A minibinder against a Streptomyces DeoR family regulator

A leucine sitting just after a proline, on a loop of the target, was the landmark of this site. Together with neighbouring helices, that loop offered a nonpolar patch bordered by charged and polar side chains. The target was a DeoR family transcriptional regulator from Streptomyces, possibly a single domain of it, and the binder was an 87-residue helical miniprotein.

Target sequence: MSASTDRARIRTLLATVRREGGIWTTSRAQDVYRPLGIVQRGTARRDLALLAEHGHLVEVPGHDRTYRVNQARDAA

Starting binder sequence: MMSFEETLDELERHANALDRAARAGDAEEARRRAEDVRRAVEALRPHLPDKTRYVNFKLTMAAFLLADANFGMAAKITKSFIRSLRQ

A model of the two together, with the target as the first chain:
């Protein structure tokens, strides 16, 4: 996939996370990606990690690779 | 307001025209067809079922692809979305 396609996918994931709220795991992101034909669990895992690295998500304390929206960043 | 079927047919026509413009490398035509796709999506939105998460995902992704001028992939995702609604 091109870099533009990757950006669009990741931006869309973030929009979905913001809309739905709650706790996000790799499995939940895989469910969102499945209709696109994205079968690799690693894609979903890396996309969530990237969103957390950029401050859009925060890791849930005490839980590995489990995320929620960073509400401090949304408080503009 | 156009009917659901009329709006979906129009969206398909515009997605096909966008795909052709993208394949031809005709950037000005592709931009015009991208505006038609955006307009047709907004006309379709009131008809869409709320409960299908991946319907919303595809449309949102298509919007980001259009904004990035990735017209070929935007057309592909839009047509995939239409196919999903017609099954």
């Amino acid at each position: 996939m091109s870099a533009s396609t990757d950006r669009a996918r990741i931006r869309t994931l973030l929009a979905t996370v913001r809309r739905e709220g709650g706790i996000w795991t790799t499995s939940r992101a895989q469910d969102v990606y499945r209709p696109l034909g994205i079968v690799q669990r690693g894609t979903a895992r890396r996309d969530l990690a990237l969103l957390a690295e950029h401050g859009h998500l925060v890791e849930v304390p005490g839980h590995d690779r489990t995320y929620r929206v960073n509400q401090a960043r949304d408080a503009a | 307001m156009m009917s659901f079927e009329e709006t979906l047919d129009e969206l398909e026509r515009h997605a096909n025209a966008l795909d052709r413009a993208a394949r031809a490398g005709d950037a000005e035509e592709a931009r015009r067809r991208a505006e038609d796709v955006r307009r047709a999506v907004e006309a379709l939105r009131p008809h869409l079922p709320d409960k299908t998460r991946y319907v919303n995902f595809k449309l949102t992704m298509a919007a980001f692809l259009l904004a990035d001028a990735n017209f070929g992939m935007a057309a592909k995702i839009t047509k995939s979305f239409i196919r999903s609604l017609r099954q």

The structures and binding effects described here, however plausible, were all computed and never measured. The starting binder met the target mainly through its third helix, which ran from the target's Glu20 and Val32, past the loop bearing Pro35 and Leu36, to Ser4. Each mutant carried one swap in the binder and was compared with the reference, the best design up to that point, beginning with the starting sequence.

Leu65→Ala shortened a third-helix side chain that rested against the target's Ala8. With this swap, the binder ended up with far worse predicted binding. No reliable bound arrangement emerged, so there were no new contacts to read. A target alanine offers only a methyl group, and the binder probably needed a longer side chain to reach it.

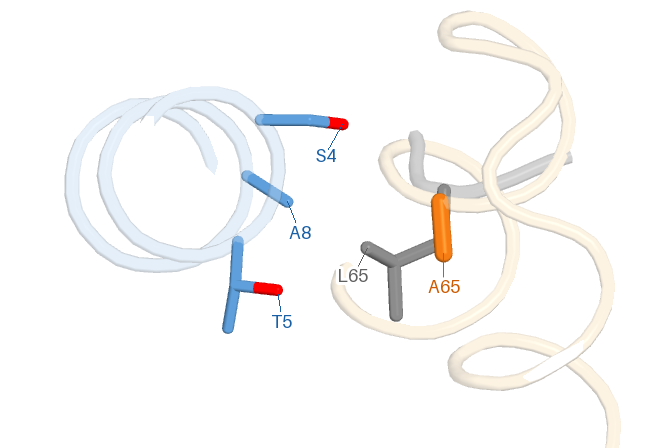
Leu65→Ala laid onto the reference pose, with the old side chain in gray, the new one in orange and target Ser4, Thr5 and Ala8 in blue. In every panel, a dashed line is a polar contact in that particular model; the text goes by what most predictions agree on, which may be fewer bonds.

Thr60→Val replaced a hydroxyl with a methyl on a residue that touched the target's Thr12. When it was introduced, the modelled binding became much looser, and the binder could not be placed with confidence. Valine is nearly the same shape as threonine, so the loss of polarity was the likelier cause, although the hydroxyl had shown no hydrogen bond to the target.

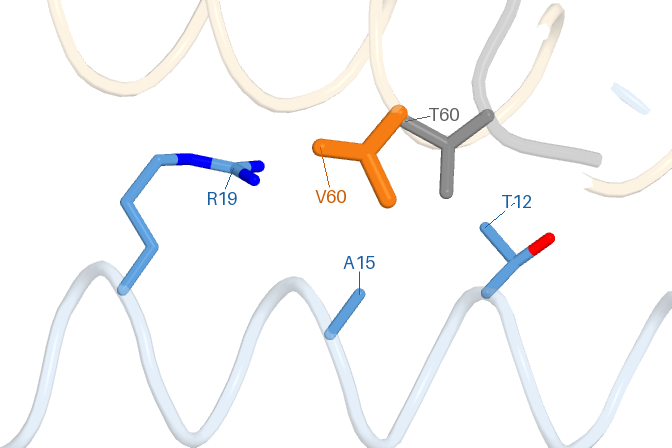
Thr60→Val, shown with target Thr12, Ala15 and Arg19.

Leu65→Ile changed the shape of the residue facing the target's Ala8 while keeping its size. It was likely a major setback, and again the complex had no dependable structure. Isoleucine branches right next to the backbone, whereas leucine branches one carbon farther out. Taken with the alanine mutant, this suggested that the position needed leucine's particular reach and shape.

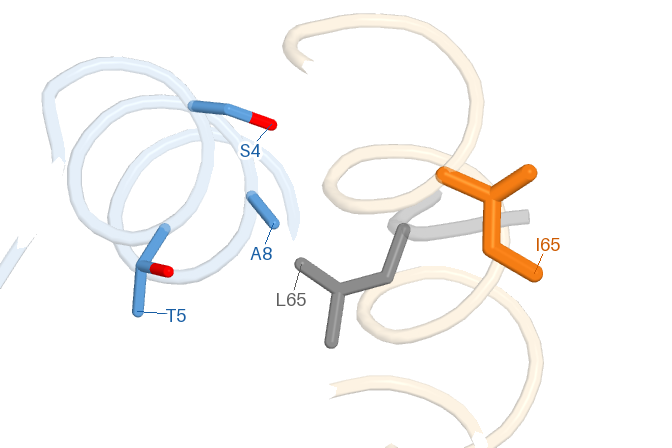
Leu65→Ile laid onto the reference pose beside target Ser4, Thr5 and Ala8.

Ser84→Trp put a large aromatic ring on the fourth helix, where serine had made no lasting contact with the target. The mutant was predicted to bind far more tightly than the reference, and it became the new reference. The tryptophan had no steady target contact in this model either. Elsewhere, the binder's Phe57 gained contact with the target's Pro35 and its Lys58 hydrogen-bonded to that proline's backbone, while its Asp68 lost a salt bridge to the target's Arg11. The ring may have helped settle the binder against the loop, but the contacts did not show how.

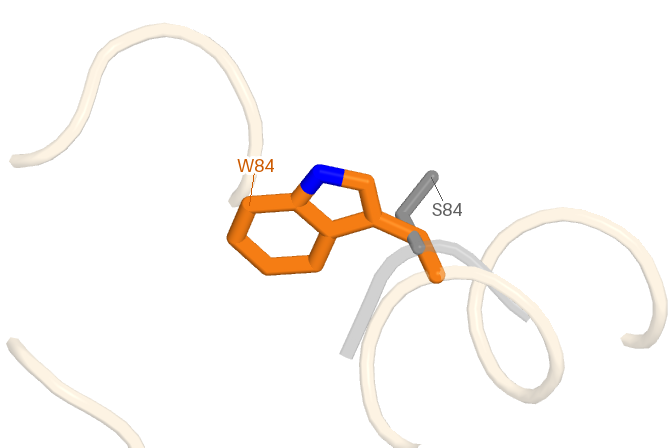
Ser84→Trp, with no target residue near enough to be drawn.

Phe57→Ala removed a third-helix ring that lay among the target's Thr12, Val32, Tyr33, Pro35 and Leu36. On evaluation, this binder was predicted to bind much more weakly than the reference. Alanine only grazed Thr12, Val32 and Leu36. The binder's Arg53 picked up a salt bridge to the target's Asp31, but its Met73 came away from the target's Thr5. A methyl group presumably left most of a nonpolar pocket empty.

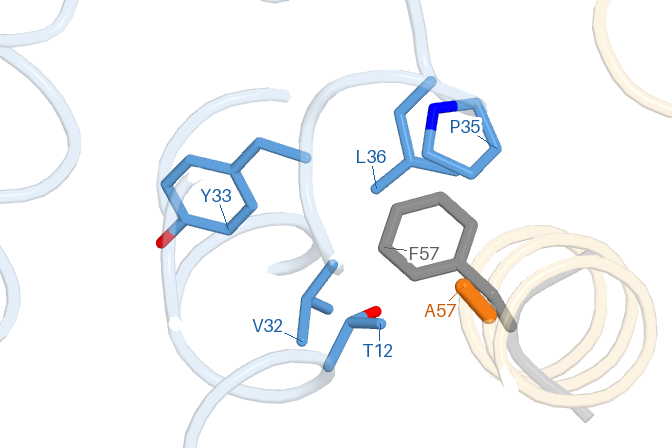
Phe57→Ala among target Thr12, Val32, Tyr33, Pro35 and Leu36.

Glu10→Arg reversed a charge on the first helix, at a position with no regular target contact. This binder ended up with about the same predicted binding, and the reference was kept. Arginine found no partner on the target either, which suggested that charge mattered little this far from the interface.

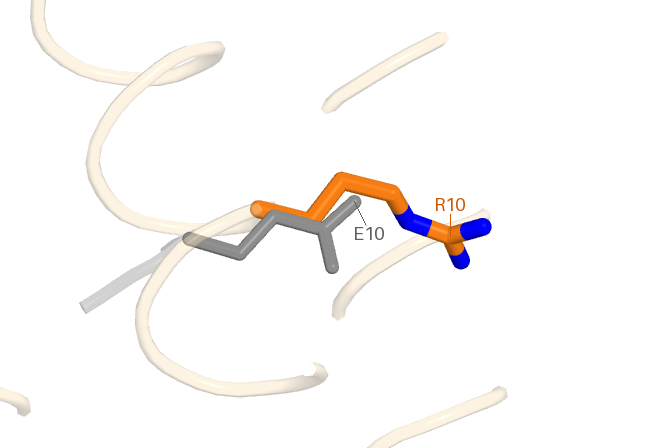
Glu10→Arg, with no target residue within drawing range.

Arg53→Glu reversed a charge on the third helix. The arginine had formed a salt bridge with the target's Glu20 and leaned on Val32, while lying near the like-charged Arg28. Introducing glutamate gave far looser predicted binding and no trustworthy placement. Any attraction to Arg28 apparently could not make up for losing the bridge and bringing an acid close to Glu20 and Asp31.

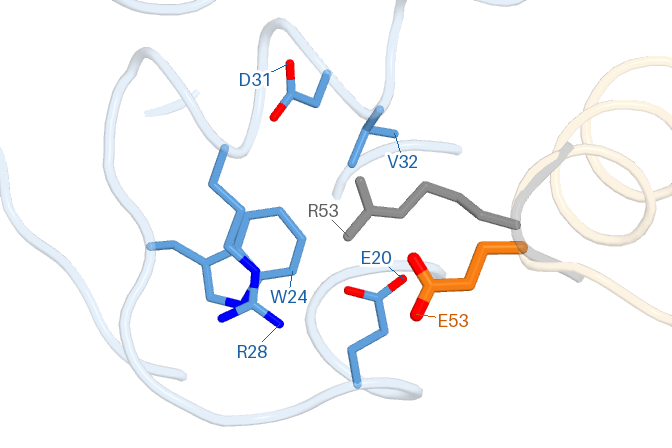
Arg53→Glu laid onto the reference pose near target Glu20, Arg28, Asp31 and Val32.

Asp68→Thr altered the far end of the third helix, where aspartate hydrogen-bonded to the target's Ser4 and paired with its Arg7. The swap was likely a severe setback, and the model settled on no convincing complex. Threonine can form hydrogen bonds, but it lacks the charge for a salt bridge and has a different shape. Either difference could have undone these contacts.

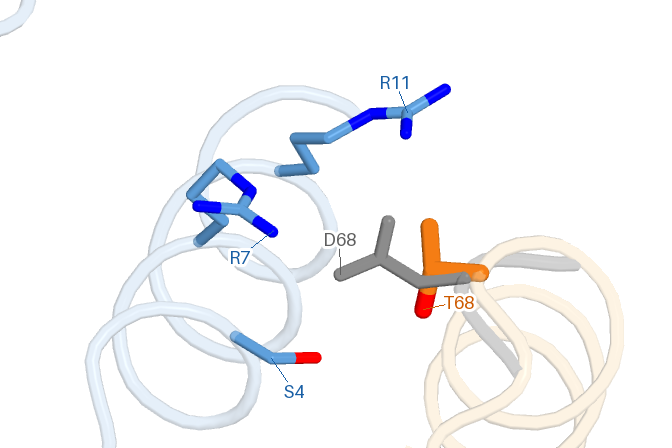
Asp68→Thr laid onto the reference pose beside target Ser4, Arg7 and Arg11.

Phe57→Tyr added a hydroxyl to the ring held between the target's Thr12 and residues from Val32 to Leu36. The modelled complex was much less tightly bound than the reference. Tyrosine hydrogen-bonded to the target's Glu20 and touched Thr16, Asp31, Val32 and Pro35, but no longer Thr12, Tyr33 or Leu36. The binder's Arg53 and Met73 also lost packing contacts. The ring seemed to have shifted to satisfy its hydroxyl, gaining a hydrogen bond at the expense of its nonpolar fit.

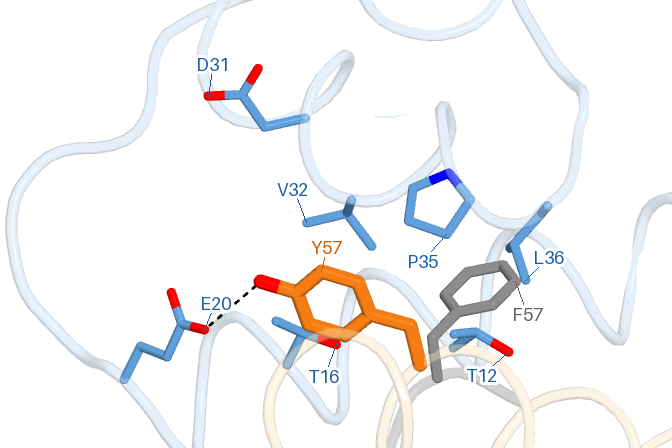
Phe57→Tyr with target Thr12, Thr16, Glu20, Asp31, Val32, Pro35 and Leu36.

Asp68→Asn kept the outline of the residue that engaged the target's Ser4 and Arg7 but removed its charge. Once evaluated, it gave far weaker predicted binding than the reference, with no credible bound structure. Asparagine is a closer mimic of aspartate than threonine is, so the two mutants together pointed to the negative charge as the feature that mattered beside the target's arginines.

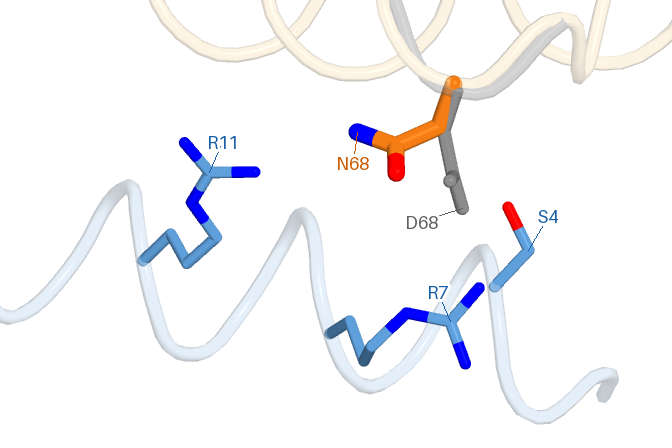
Asp68→Asn laid onto the reference pose next to target Ser4, Arg7 and Arg11.

Phe57→Met put a flexible nonpolar chain in place of the ring that touched the target's Thr12, Val32, Tyr33, Pro35 and Leu36. The binder ended up binding far worse in the prediction. Methionine kept all of those neighbours except Tyr33. A similar set of neighbours need not mean a similar fit, and a rigid, flat ring probably filled this space better and gave up less freedom on binding.

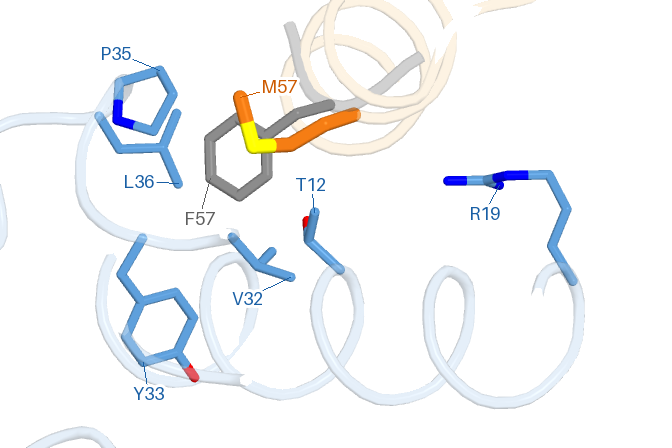
Phe57→Met among target Thr12, Val32, Tyr33, Pro35 and Leu36.

Phe57→Gln placed a polar amide where the ring had met those same target residues. With it introduced, the computed binding was much looser. Glutamine retained only the contact with Val32, and the binder's Met73 lost the target's Thr5. An amide is costly to bury without hydrogen-bond partners, and this one seemed to replace little of the ring's packing.

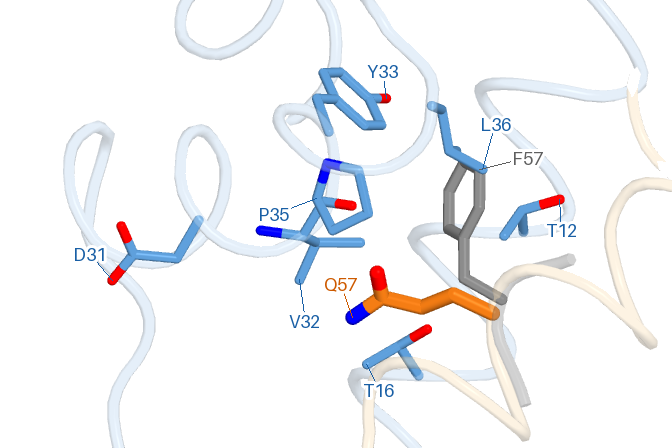
Phe57→Gln with target Thr12, Val32, Tyr33, Pro35 and Leu36.

Asn70→Gln lengthened a residue in the loop after the third helix, where asparagine nestled against the target's Ser4 and hydrogen-bonded to both Ser4 and Thr5. It was likely a large setback, leaving the binder's position uncertain. The amide was unchanged, so geometry was the probable cause. Hydrogen bonds depend closely on distance and angle, and one extra carbon can carry a group past its partners.

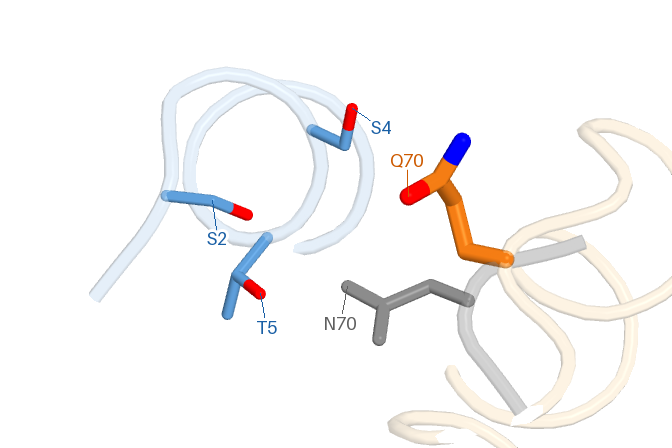
Asn70→Gln beside target Ser2, Ser4 and Thr5.

Leu66→Val trimmed a third-helix residue that had no consistent contact with the target. This complex was predicted to bind more tightly than the reference, so the mutant, which also carried Trp84, took its place. Valine did not touch the target either. However, the binder's Arg53 gained a salt bridge to the target's Asp31, and its Tyr54 touched and hydrogen-bonded to the same aspartate. In exchange, the binder's Arg53, Asn56 and Phe57 lost packing against the target's Val32, Arg19 and Pro35, respectively. A change within the binder may have adjusted how the helix sat.

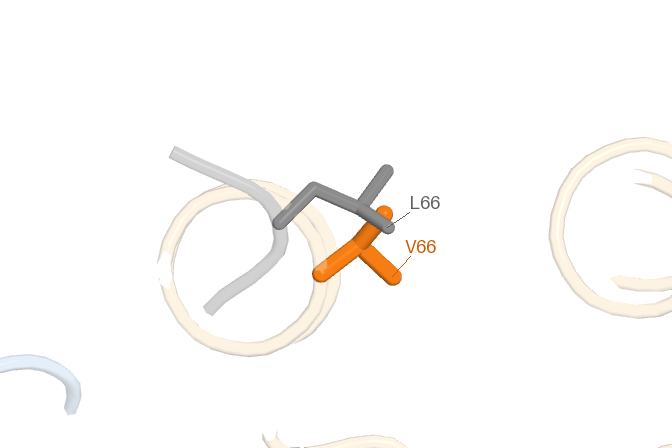
Leu66→Val, with no target residue close enough to appear.

Phe81→Trp enlarged a fourth-helix residue that lay against the target's Leu36 and shared a backbone-to-backbone hydrogen bond with Pro35. It was evaluated as binding about as strongly as the reference in the prediction, and was not carried forward. Tryptophan kept both interactions and added packing against Pro35, while the binder's Tyr54 lost its own contact with that proline. One contact seemed simply to have been traded for another.

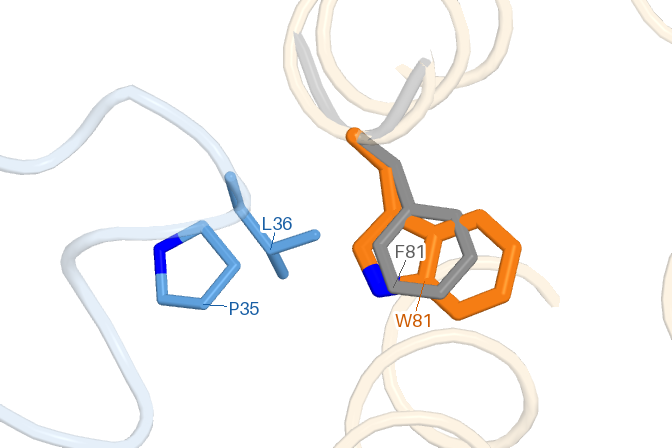
Phe81→Trp next to target Pro35 and Leu36.

Phe57→Asn substituted a short amide for the ring, which in this reference touched the target's Thr12, Thr16, Val32, Tyr33 and Leu36. The binder ended up with much poorer predicted binding. Asparagine hydrogen-bonded to Thr16, Arg19 and the backbone of Val32, but packed only against Val32. The binder's Asn56 regained the target's Arg19, while its Arg53 and Tyr54 let go of Asp31. As with tyrosine, new hydrogen bonds apparently could not repay the loss of phenylalanine's fit.

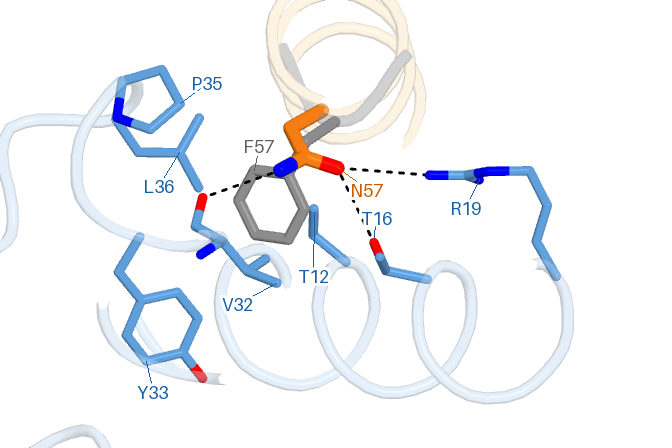
Phe57→Asn with target Thr12, Thr16, Arg19, Val32, Tyr33 and Leu36.

Tyr54→Ile removed a third-helix ring that hydrogen-bonded to the target's Asp31 and lay against Asp31, Val32 and Pro35. When isoleucine was introduced, predicted binding held roughly steady, and the reference stood. The new side chain still touched Val32 and Pro35, although both it and the binder's Arg53 were now out of contact with Asp31. The nonpolar packing appeared to be enough here.

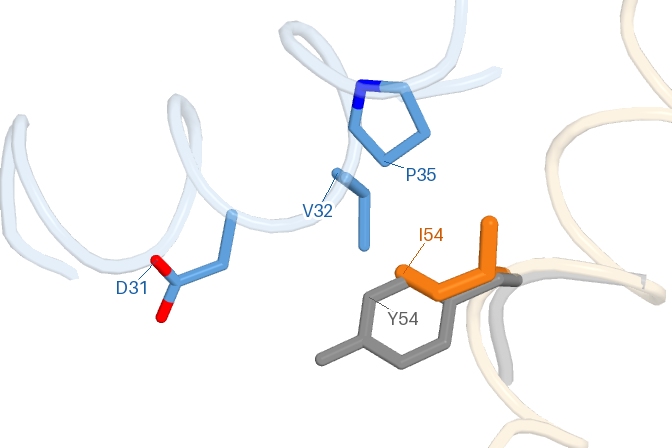
Tyr54→Ile beside target Asp31, Val32 and Pro35.

Tyr54→Phe took away only the hydroxyl that bonded to the target's Asp31. It was likely a wash, and tyrosine stayed. Like isoleucine, phenylalanine kept Val32 and Pro35 while the links to Asp31 disappeared, including the salt bridge from the binder's Arg53. Those links therefore seemed dispensable, which also cast doubt on them as the explanation for the gain from Leu66→Val.

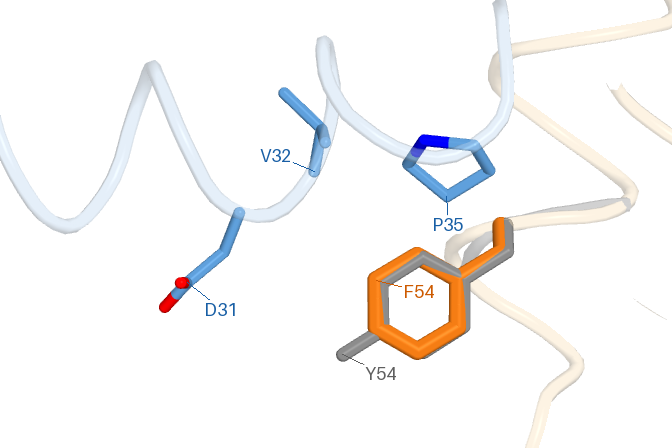
Tyr54→Phe beside target Asp31, Val32 and Pro35.

Thr60→Ser removed the methyl and kept the hydroxyl of the residue touching the target's Thr12. The complex was predicted to bind about as tightly as the reference, which was retained. Serine made only a glancing contact with Thr12. Since valine had fared so poorly here, albeit in an earlier reference, the hydroxyl appeared to matter more than the packing.

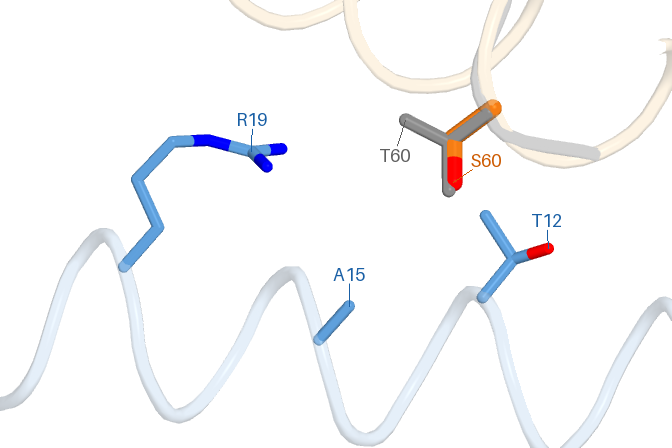
Thr60→Ser, shown with target Thr12, Ala15 and Arg19.

The best design overall was Ser84→Trp + Leu66→Val, with a confidently modelled interface and far better predicted binding than the start. In its model, Trp84 did rest against the target's Pro35.

Final binder sequence: MMSFEETLDELERHANALDRAARAGDAEEARRRAEDVRRAVEALRPHLPDKTRYVNFKLTMAAFLVADANFGMAAKITKSFIRWLRQ

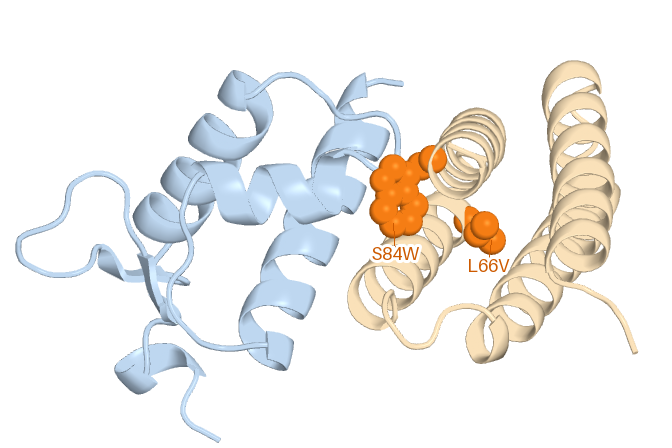
The whole final complex, with the target in pale blue, the binder in pale orange and the side chains of Val66 and Trp84 as orange spheres.

For this target, the predictions favored a nonpolar centre with precise polar contacts at either end. The centre needed phenylalanine at binder position 57, among the target's Thr12, Val32, Tyr33 and Leu36, and leucine at 65 against Ala8. The binder's Met61 and Phe64 also packed extensively but were never varied. At one end, the predictions favored a positive Arg53 facing the target's Glu20. At the other, they favored a negative Asp68 facing Arg7 and a short Asn70 amide at Ser4 and Thr5.

Binder position 60 suited a small hydroxyl side chain, while 54 accepted tyrosine, phenylalanine or isoleucine and 81 accepted either large ring tried. Trp84 and Val66 both helped, though the contacts did not fully explain why. The changes to avoid, by these predictions, were shrinking or reshaping residues 57 and 65, adding polar groups at 57, removing the hydroxyl at 60, reversing the charge at 53, neutralizing 68 and lengthening 70.